Designing a nanobody against a CdiI immunity protein

The target is a CdiI immunity protein domain-containing protein from an Acidobacteriota bacterium.

Target sequence: MSRGDDSRIDPADYSALSNFLRGYLHEDSALEYESPRAAAQAFRKDADERETSIVRSELDHLLQVTSAVPESQLIRILADQLGCRRHFRTRKEVEQLRDALK

Starting nanobody (numbered sequentially along the chain, as is the target): QVQLQESGGGLVQPGGSLRLSCSASGSISSMLAVGWYRQALGKQRELVANIDRFGPIIYIDSVKGRFTISRDNAKNMVYLQMNSLKPEDTAVYFCNALRAGPGPGAPNIDYWGQGTQVTVSS

All structures and binding effects described here come from computation, and none has been measured.

Round 1. The nanobody takes two CDR2 mutations, D52P and Y59R. D52 hydrogen-bonds to target S57, while Y59 only grazes target E49. The variant is a far poorer predicted binder than the start, which remains the best design so far. No reliable pose emerges. Proline cannot supply aspartate's hydrogen bond and may distort the loop, but the arginine could also be responsible.

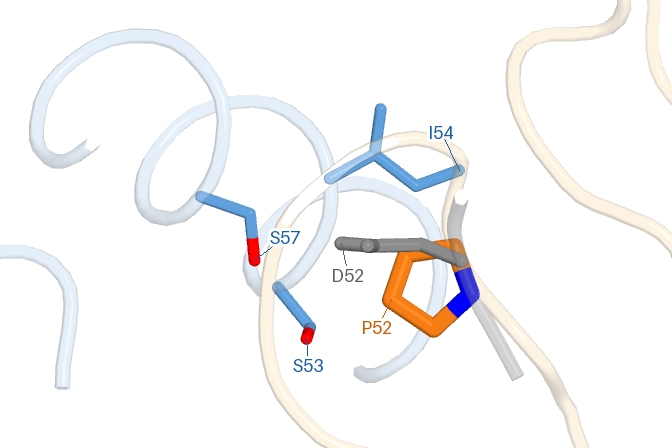
D52P beside target S53, I54 and S57, with the old side chain gray, the new one orange and target residues blue. Each close-up shows one of several predicted models, with close polar atoms joined by dashes; some don't hold up in repeat predictions, and the text doesn't count them.

Round 2. F54L changes a CDR2 ring that rests against target E58 and H61, and G105S changes a CDR3 residue whose backbone hydrogen-bonds to target N19. The pair scores far below the start, and its placement is uncertain. Leucine lacks a broad, flat face and serine restricts a flexible backbone, so either might weaken the fit.

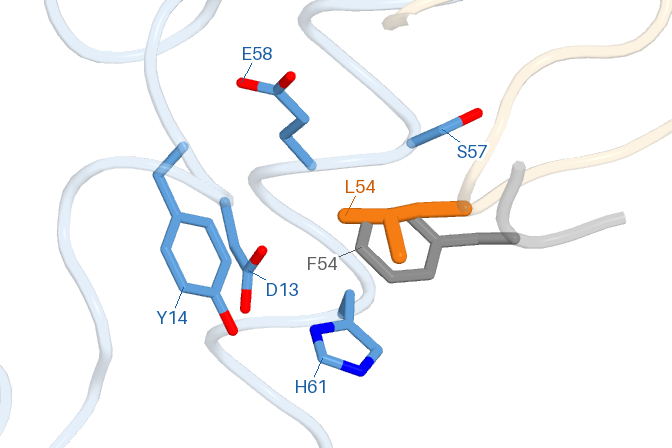
F54L with target D13, Y14, S57, E58 and H61.

Round 3. R53E reverses the charge of a CDR2 residue that forms a salt bridge with target D13. This design ranks worse than the start. The glutamate lies against target E58 and close to D13, both negative like itself. The pose shifts, making some new contacts but breaking the bond from binder D52 to target S57. Repulsion from this acidic patch is the likely cause.

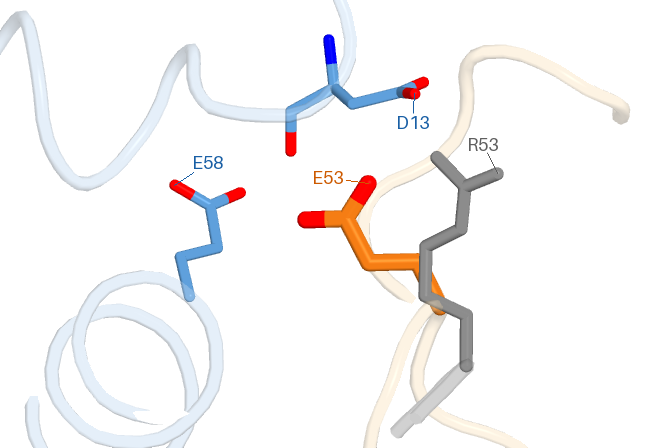
R53E with target D13 and E58.

Round 4. D52Y and F54L alter the CDR2 contacts with target S57, E58 and H61, while L98D replaces a CDR3 leucine lying against target R50. The result scores far below the start and has no dependable pose. Aspartate might seem a natural partner for arginine, but with three mutations at once its own effect is unknown.

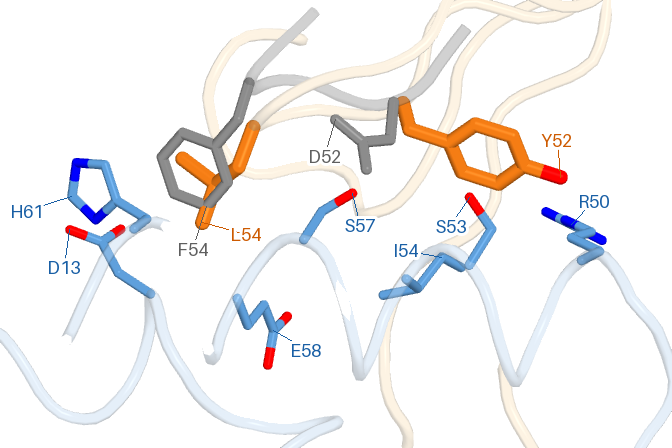
F54L and D52Y with target D13, R50, S53, I54, S57, E58 and H61.

Round 5. R53H, F54M and L98R change the nanobody's partners for target D13, for E58 and H61, and for R50, respectively. Predicted binding is far poorer than at the start, with no trustworthy structure for the complex. Histidine is shorter than arginine and mostly neutral, methionine has no ring, and R98 would bring positive charge toward target R50. Any of these could contribute.

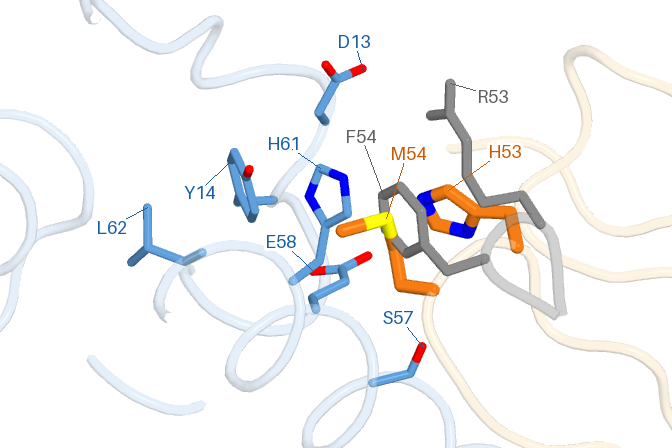
F54M and R53H, laid onto the earlier design's pose, with target D13, Y14, S57, E58, H61 and L62.

Round 6. N96K replaces a CDR3 asparagine that hydrogen-bonds to target R50. On its own, it ranks far worse than the start and leaves the pose unresolved. Lysine is longer, positive and unable to accept a hydrogen bond, so it probably both crowds and repels the arginine.

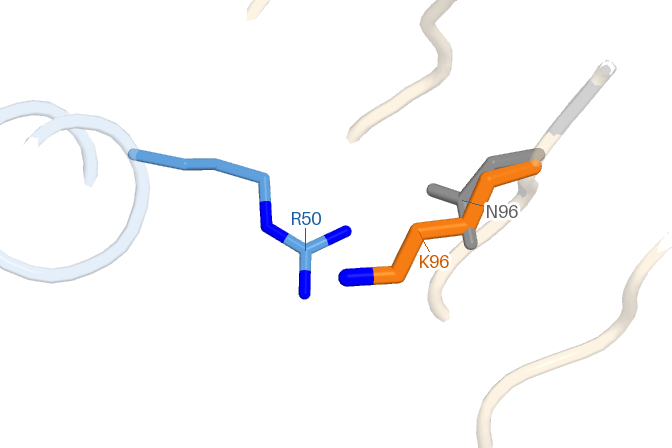
N96K, laid onto the earlier design's pose, with target R50.

Round 7. The mutations are F54I, G105V and D110N. In the start, F54 touches target E58 and H61, G105 bonds to target N19, and D110 in CDR3 forms a salt bridge with target R50. This variant is a far poorer predicted binder, without a well-defined pose. The loss of a ring, of backbone freedom and of a charge cannot be weighed separately.

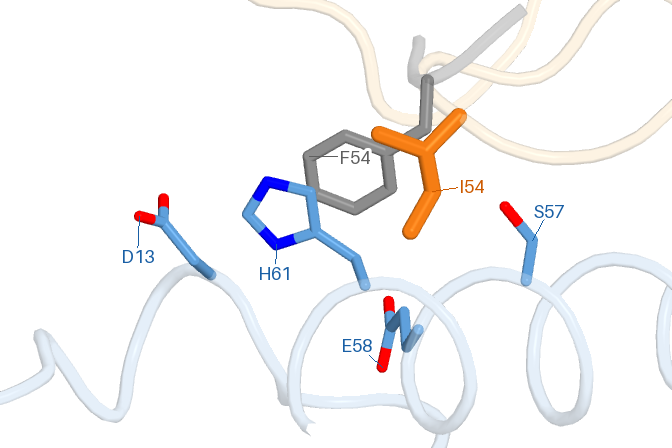
F54I, laid onto the earlier design's pose, with target D13, S57, E58 and H61.

Round 8. R53P, F54S and Y59N all fall in CDR2, at the salt bridge to target D13, the ring against target E58 and H61, and the faint contact with target E49. The design scores far below the start and cannot be placed reliably. Shrinking neighboring positions 53 and 54 plausibly strips away much of the loop's binding surface.

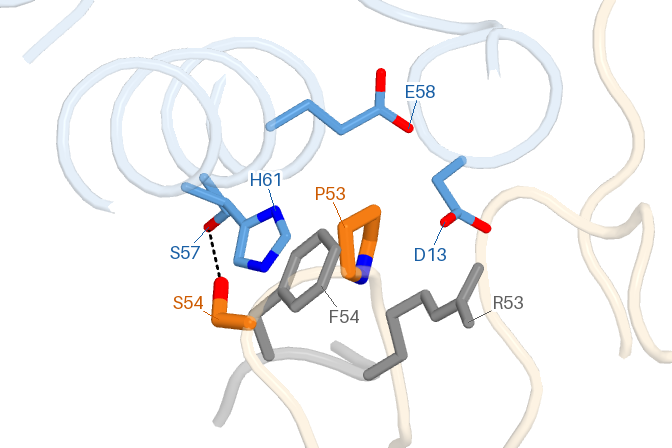
F54S and R53P with target D13, S57, E58 and H61.

Round 9. D52K replaces the partner of target S57, and I58A shortens a CDR2 side chain that lies across target E49, R50 and S53. Together they rank worse than the start. K52 leans on target S53 instead of bonding to S57, and A58 makes no lasting contact. Binder R53 also trades its salt bridge with target D13 for a backbone hydrogen bond. The contacts gained apparently fail to offset those lost.

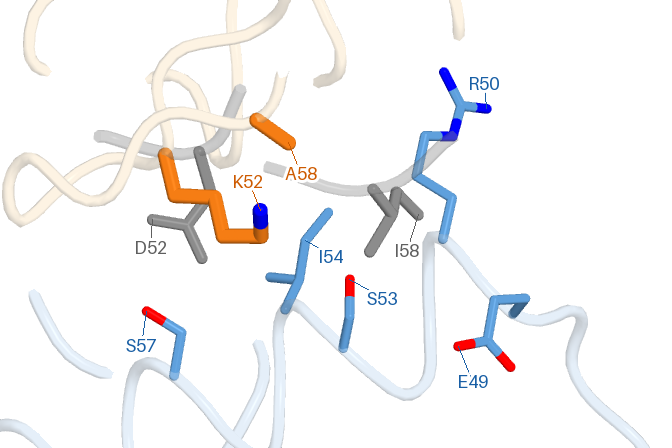
D52K and I58A with target E49, R50, S53, I54 and S57.

Round 10. P104L changes a CDR3 proline that just brushes target R22. It scores below the start, which is still the best design so far. The leucine reaches target P11, and the contacts do not explain the decline. Proline's rigidity may help shape this glycine-rich loop.

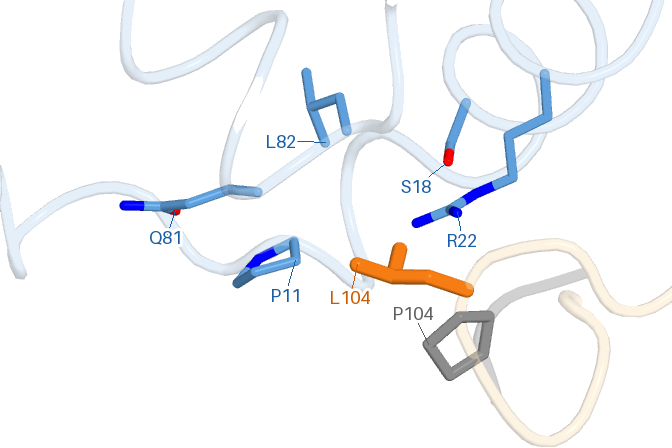
P104L with target P11, S18, R22, Q81 and L82.

Round 11. M31F in CDR1 and G101S in CDR3 change residues with no stable target contact, while N50D changes a CDR2 residue lying against target R50. This is a better predicted binder and becomes the best design so far. D50 keeps that packing and adds a salt bridge, F31 remains uninvolved, and S101 grazes target N19. Binder L32 gains contact with target A16 and I54, while G105 loses its bond to target N19. Adding a complementary charge with little change in shape is the likeliest benefit, though N50D is not tested alone.

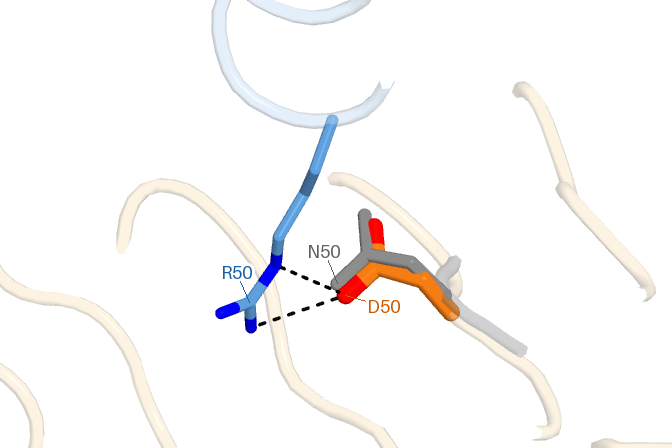
N50D with target R50.

Round 12. N96D changes the asparagine bonded to target R50, and G103E changes a CDR3 glycine that skims target N19. The pair ranks worse than the round 11 design and is dropped. D96 does form a salt bridge with R50, while E103 finds no steady partner. With binder D50 and D110 already at that arginine, another acid may be too many, or the loop may need its glycine.

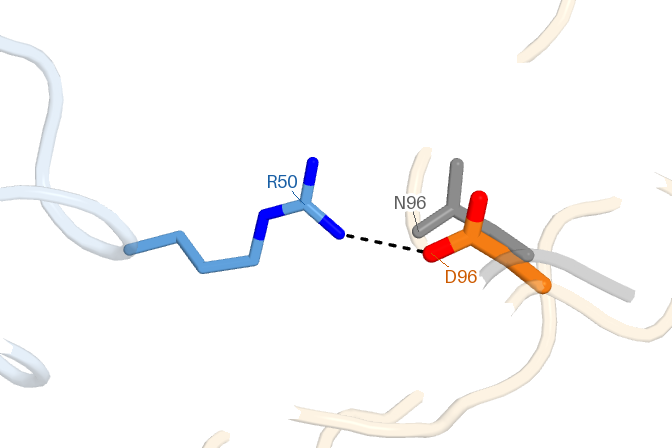
N96D with target R50.

Round 13. F54Y adds a hydroxyl to the ring against target E58 and H61, and S101A removes one from the residue grazing target N19. The variant scores above the round 11 design and is carried forward. Y54 keeps the packing and hydrogen-bonds to the backbone of target D13, while A101 bonds to N19 through its own backbone. Binder R53 moves its salt bridge from target D13 to E58 and also bonds to D13's backbone. Tyrosine seems to add a polar anchor while preserving the flat surface, but either mutation may account for the gain.

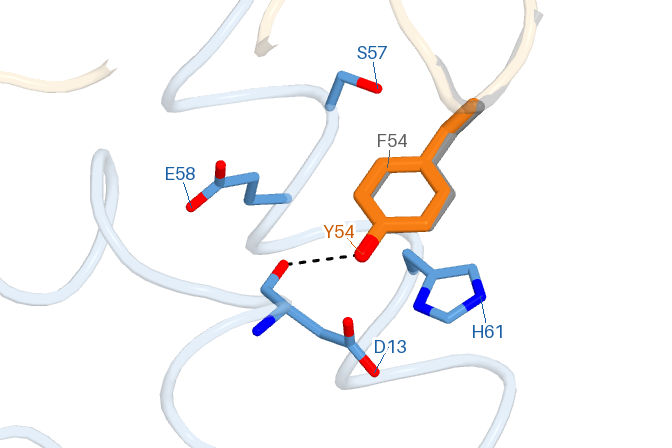
F54Y with target D13, S57, E58 and H61.

Round 14. Y54T removes the ring that contacts target D13, E58 and H61, and P104L replaces the proline now resting on target R22. Against the round 13 design, this is a far poorer predicted binder, with no credible pose. P104L is already unfavorable alone in round 10, and threonine is probably too short to do tyrosine's work.

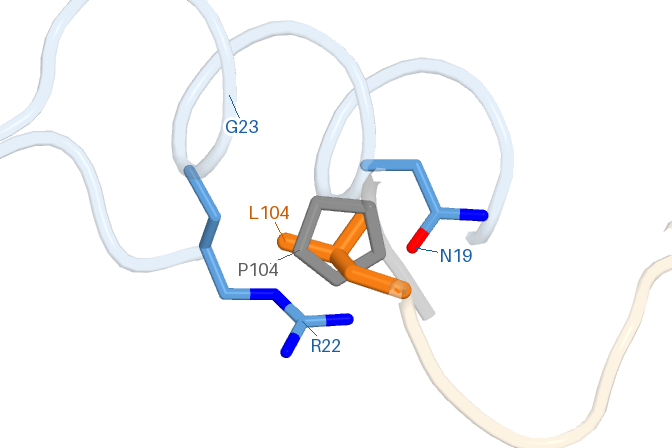
P104L, laid onto the earlier design's pose, with target N19, R22 and G23.

Round 15. A33L enlarges a CDR1 residue lightly touching target R50 and I54, and N96S shortens the asparagine bonded to R50. The combination ranks far worse than the round 13 design, and its binding mode is unclear. Leucine may not fit the space, or serine may fall short of the arginine.

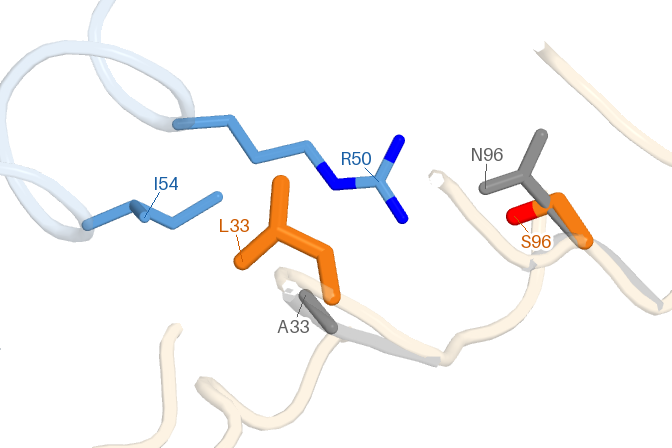
A33L and N96S, laid onto the earlier design's pose, with target R50 and I54.

Round 16. P56T replaces a CDR2 proline that sits against target S57. It scores above the round 13 design and becomes the best design so far. T56 hydrogen-bonds to S57, and binder R53 gains a bond to target S15, although binder I58 loses contact with target R50. The gain belongs to this one mutation, probably because threonine offers the serine a polar partner of about proline's size.

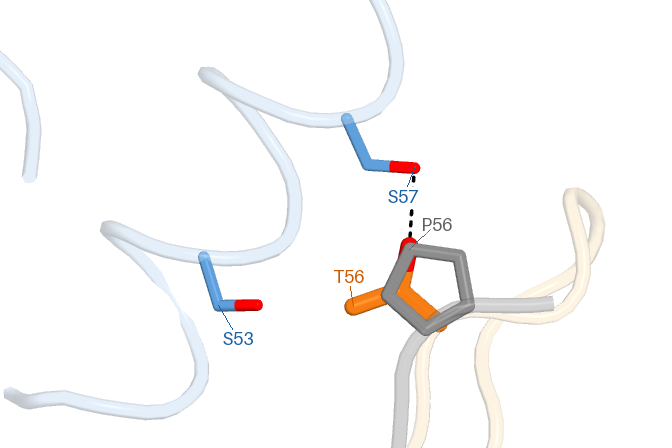
P56T with target S53 and S57.

Round 17. D52V, Y54T and L98Q replace a hydrogen-bond partner of target S57, the ring at target D13, E58 and H61, and the leucine against target R50. The variant ranks far worse than the round 16 design and yields no convincing pose. Each mutation plausibly gives up a useful contact, but their shares are unknown.

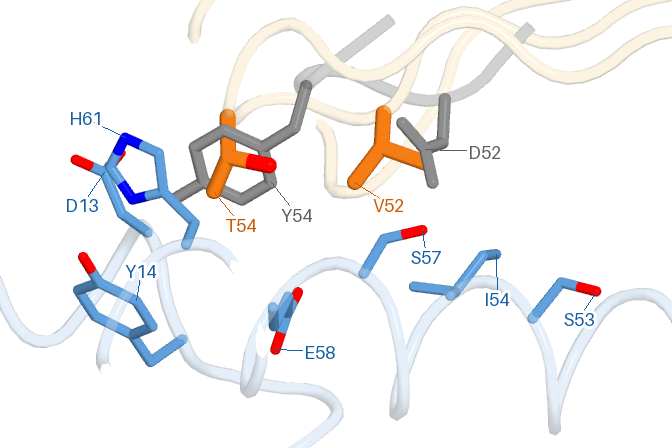
Y54T and D52V with target D13, Y14, S53, I54, S57, E58 and H61.

The round 16 design is the best overall. It carries M31F, N50D, F54Y, P56T and G101A, has a confidently modelled interface, and is a far better predicted binder than the start.

Final nanobody: QVQLQESGGGLVQPGGSLRLSCSASGSISSFLAVGWYRQALGKQRELVADIDRYGTIIYIDSVKGRFTISRDNAKNMVYLQMNSLKPEDTAVYFCNALRAAPGPGAPNIDYWGQGTQVTVSS

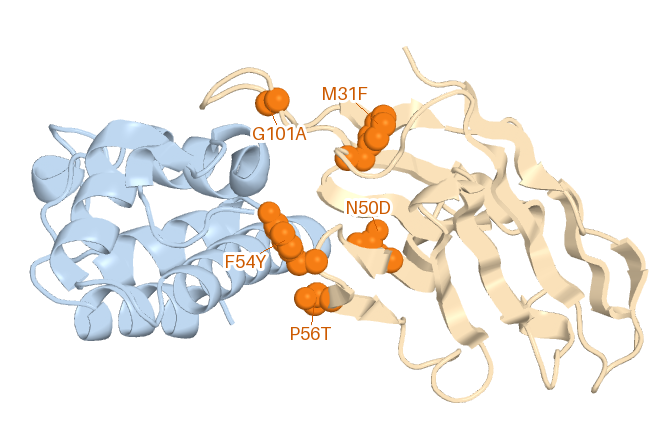
The final complex, with the target pale blue, the nanobody pale orange and side chains that differ from the start as orange spheres.

On this helical surface, the predictions favor surrounding target R50 with complementary side chains: acids at binder positions 50 and 110, neutral hydrogen-bond partners at Y37 and N96, and hydrophobic packing from L98. At target D13 and E58, they favor a positive R53 beside an aromatic residue at 54, where tyrosine both covers target E58 and H61 and reaches D13's backbone. Target S57 suits small polar partners, binder D52 and T56. Binder L32 and A33 cover target I54, and in CDR3, A101 bonds to target N19, P104 rests on R22 and N108 bonds to E51.

The predictions most directly disfavor an acid at binder position 53, lysine at 96 and leucine at 104. Every variant lacking a ring at 54 or aspartate at 52 also ranks worse, though always with other mutations present. A new salt bridge does not guarantee better predicted binding, and the favored mutations mostly keep a residue's approximate shape while refining its polar contacts.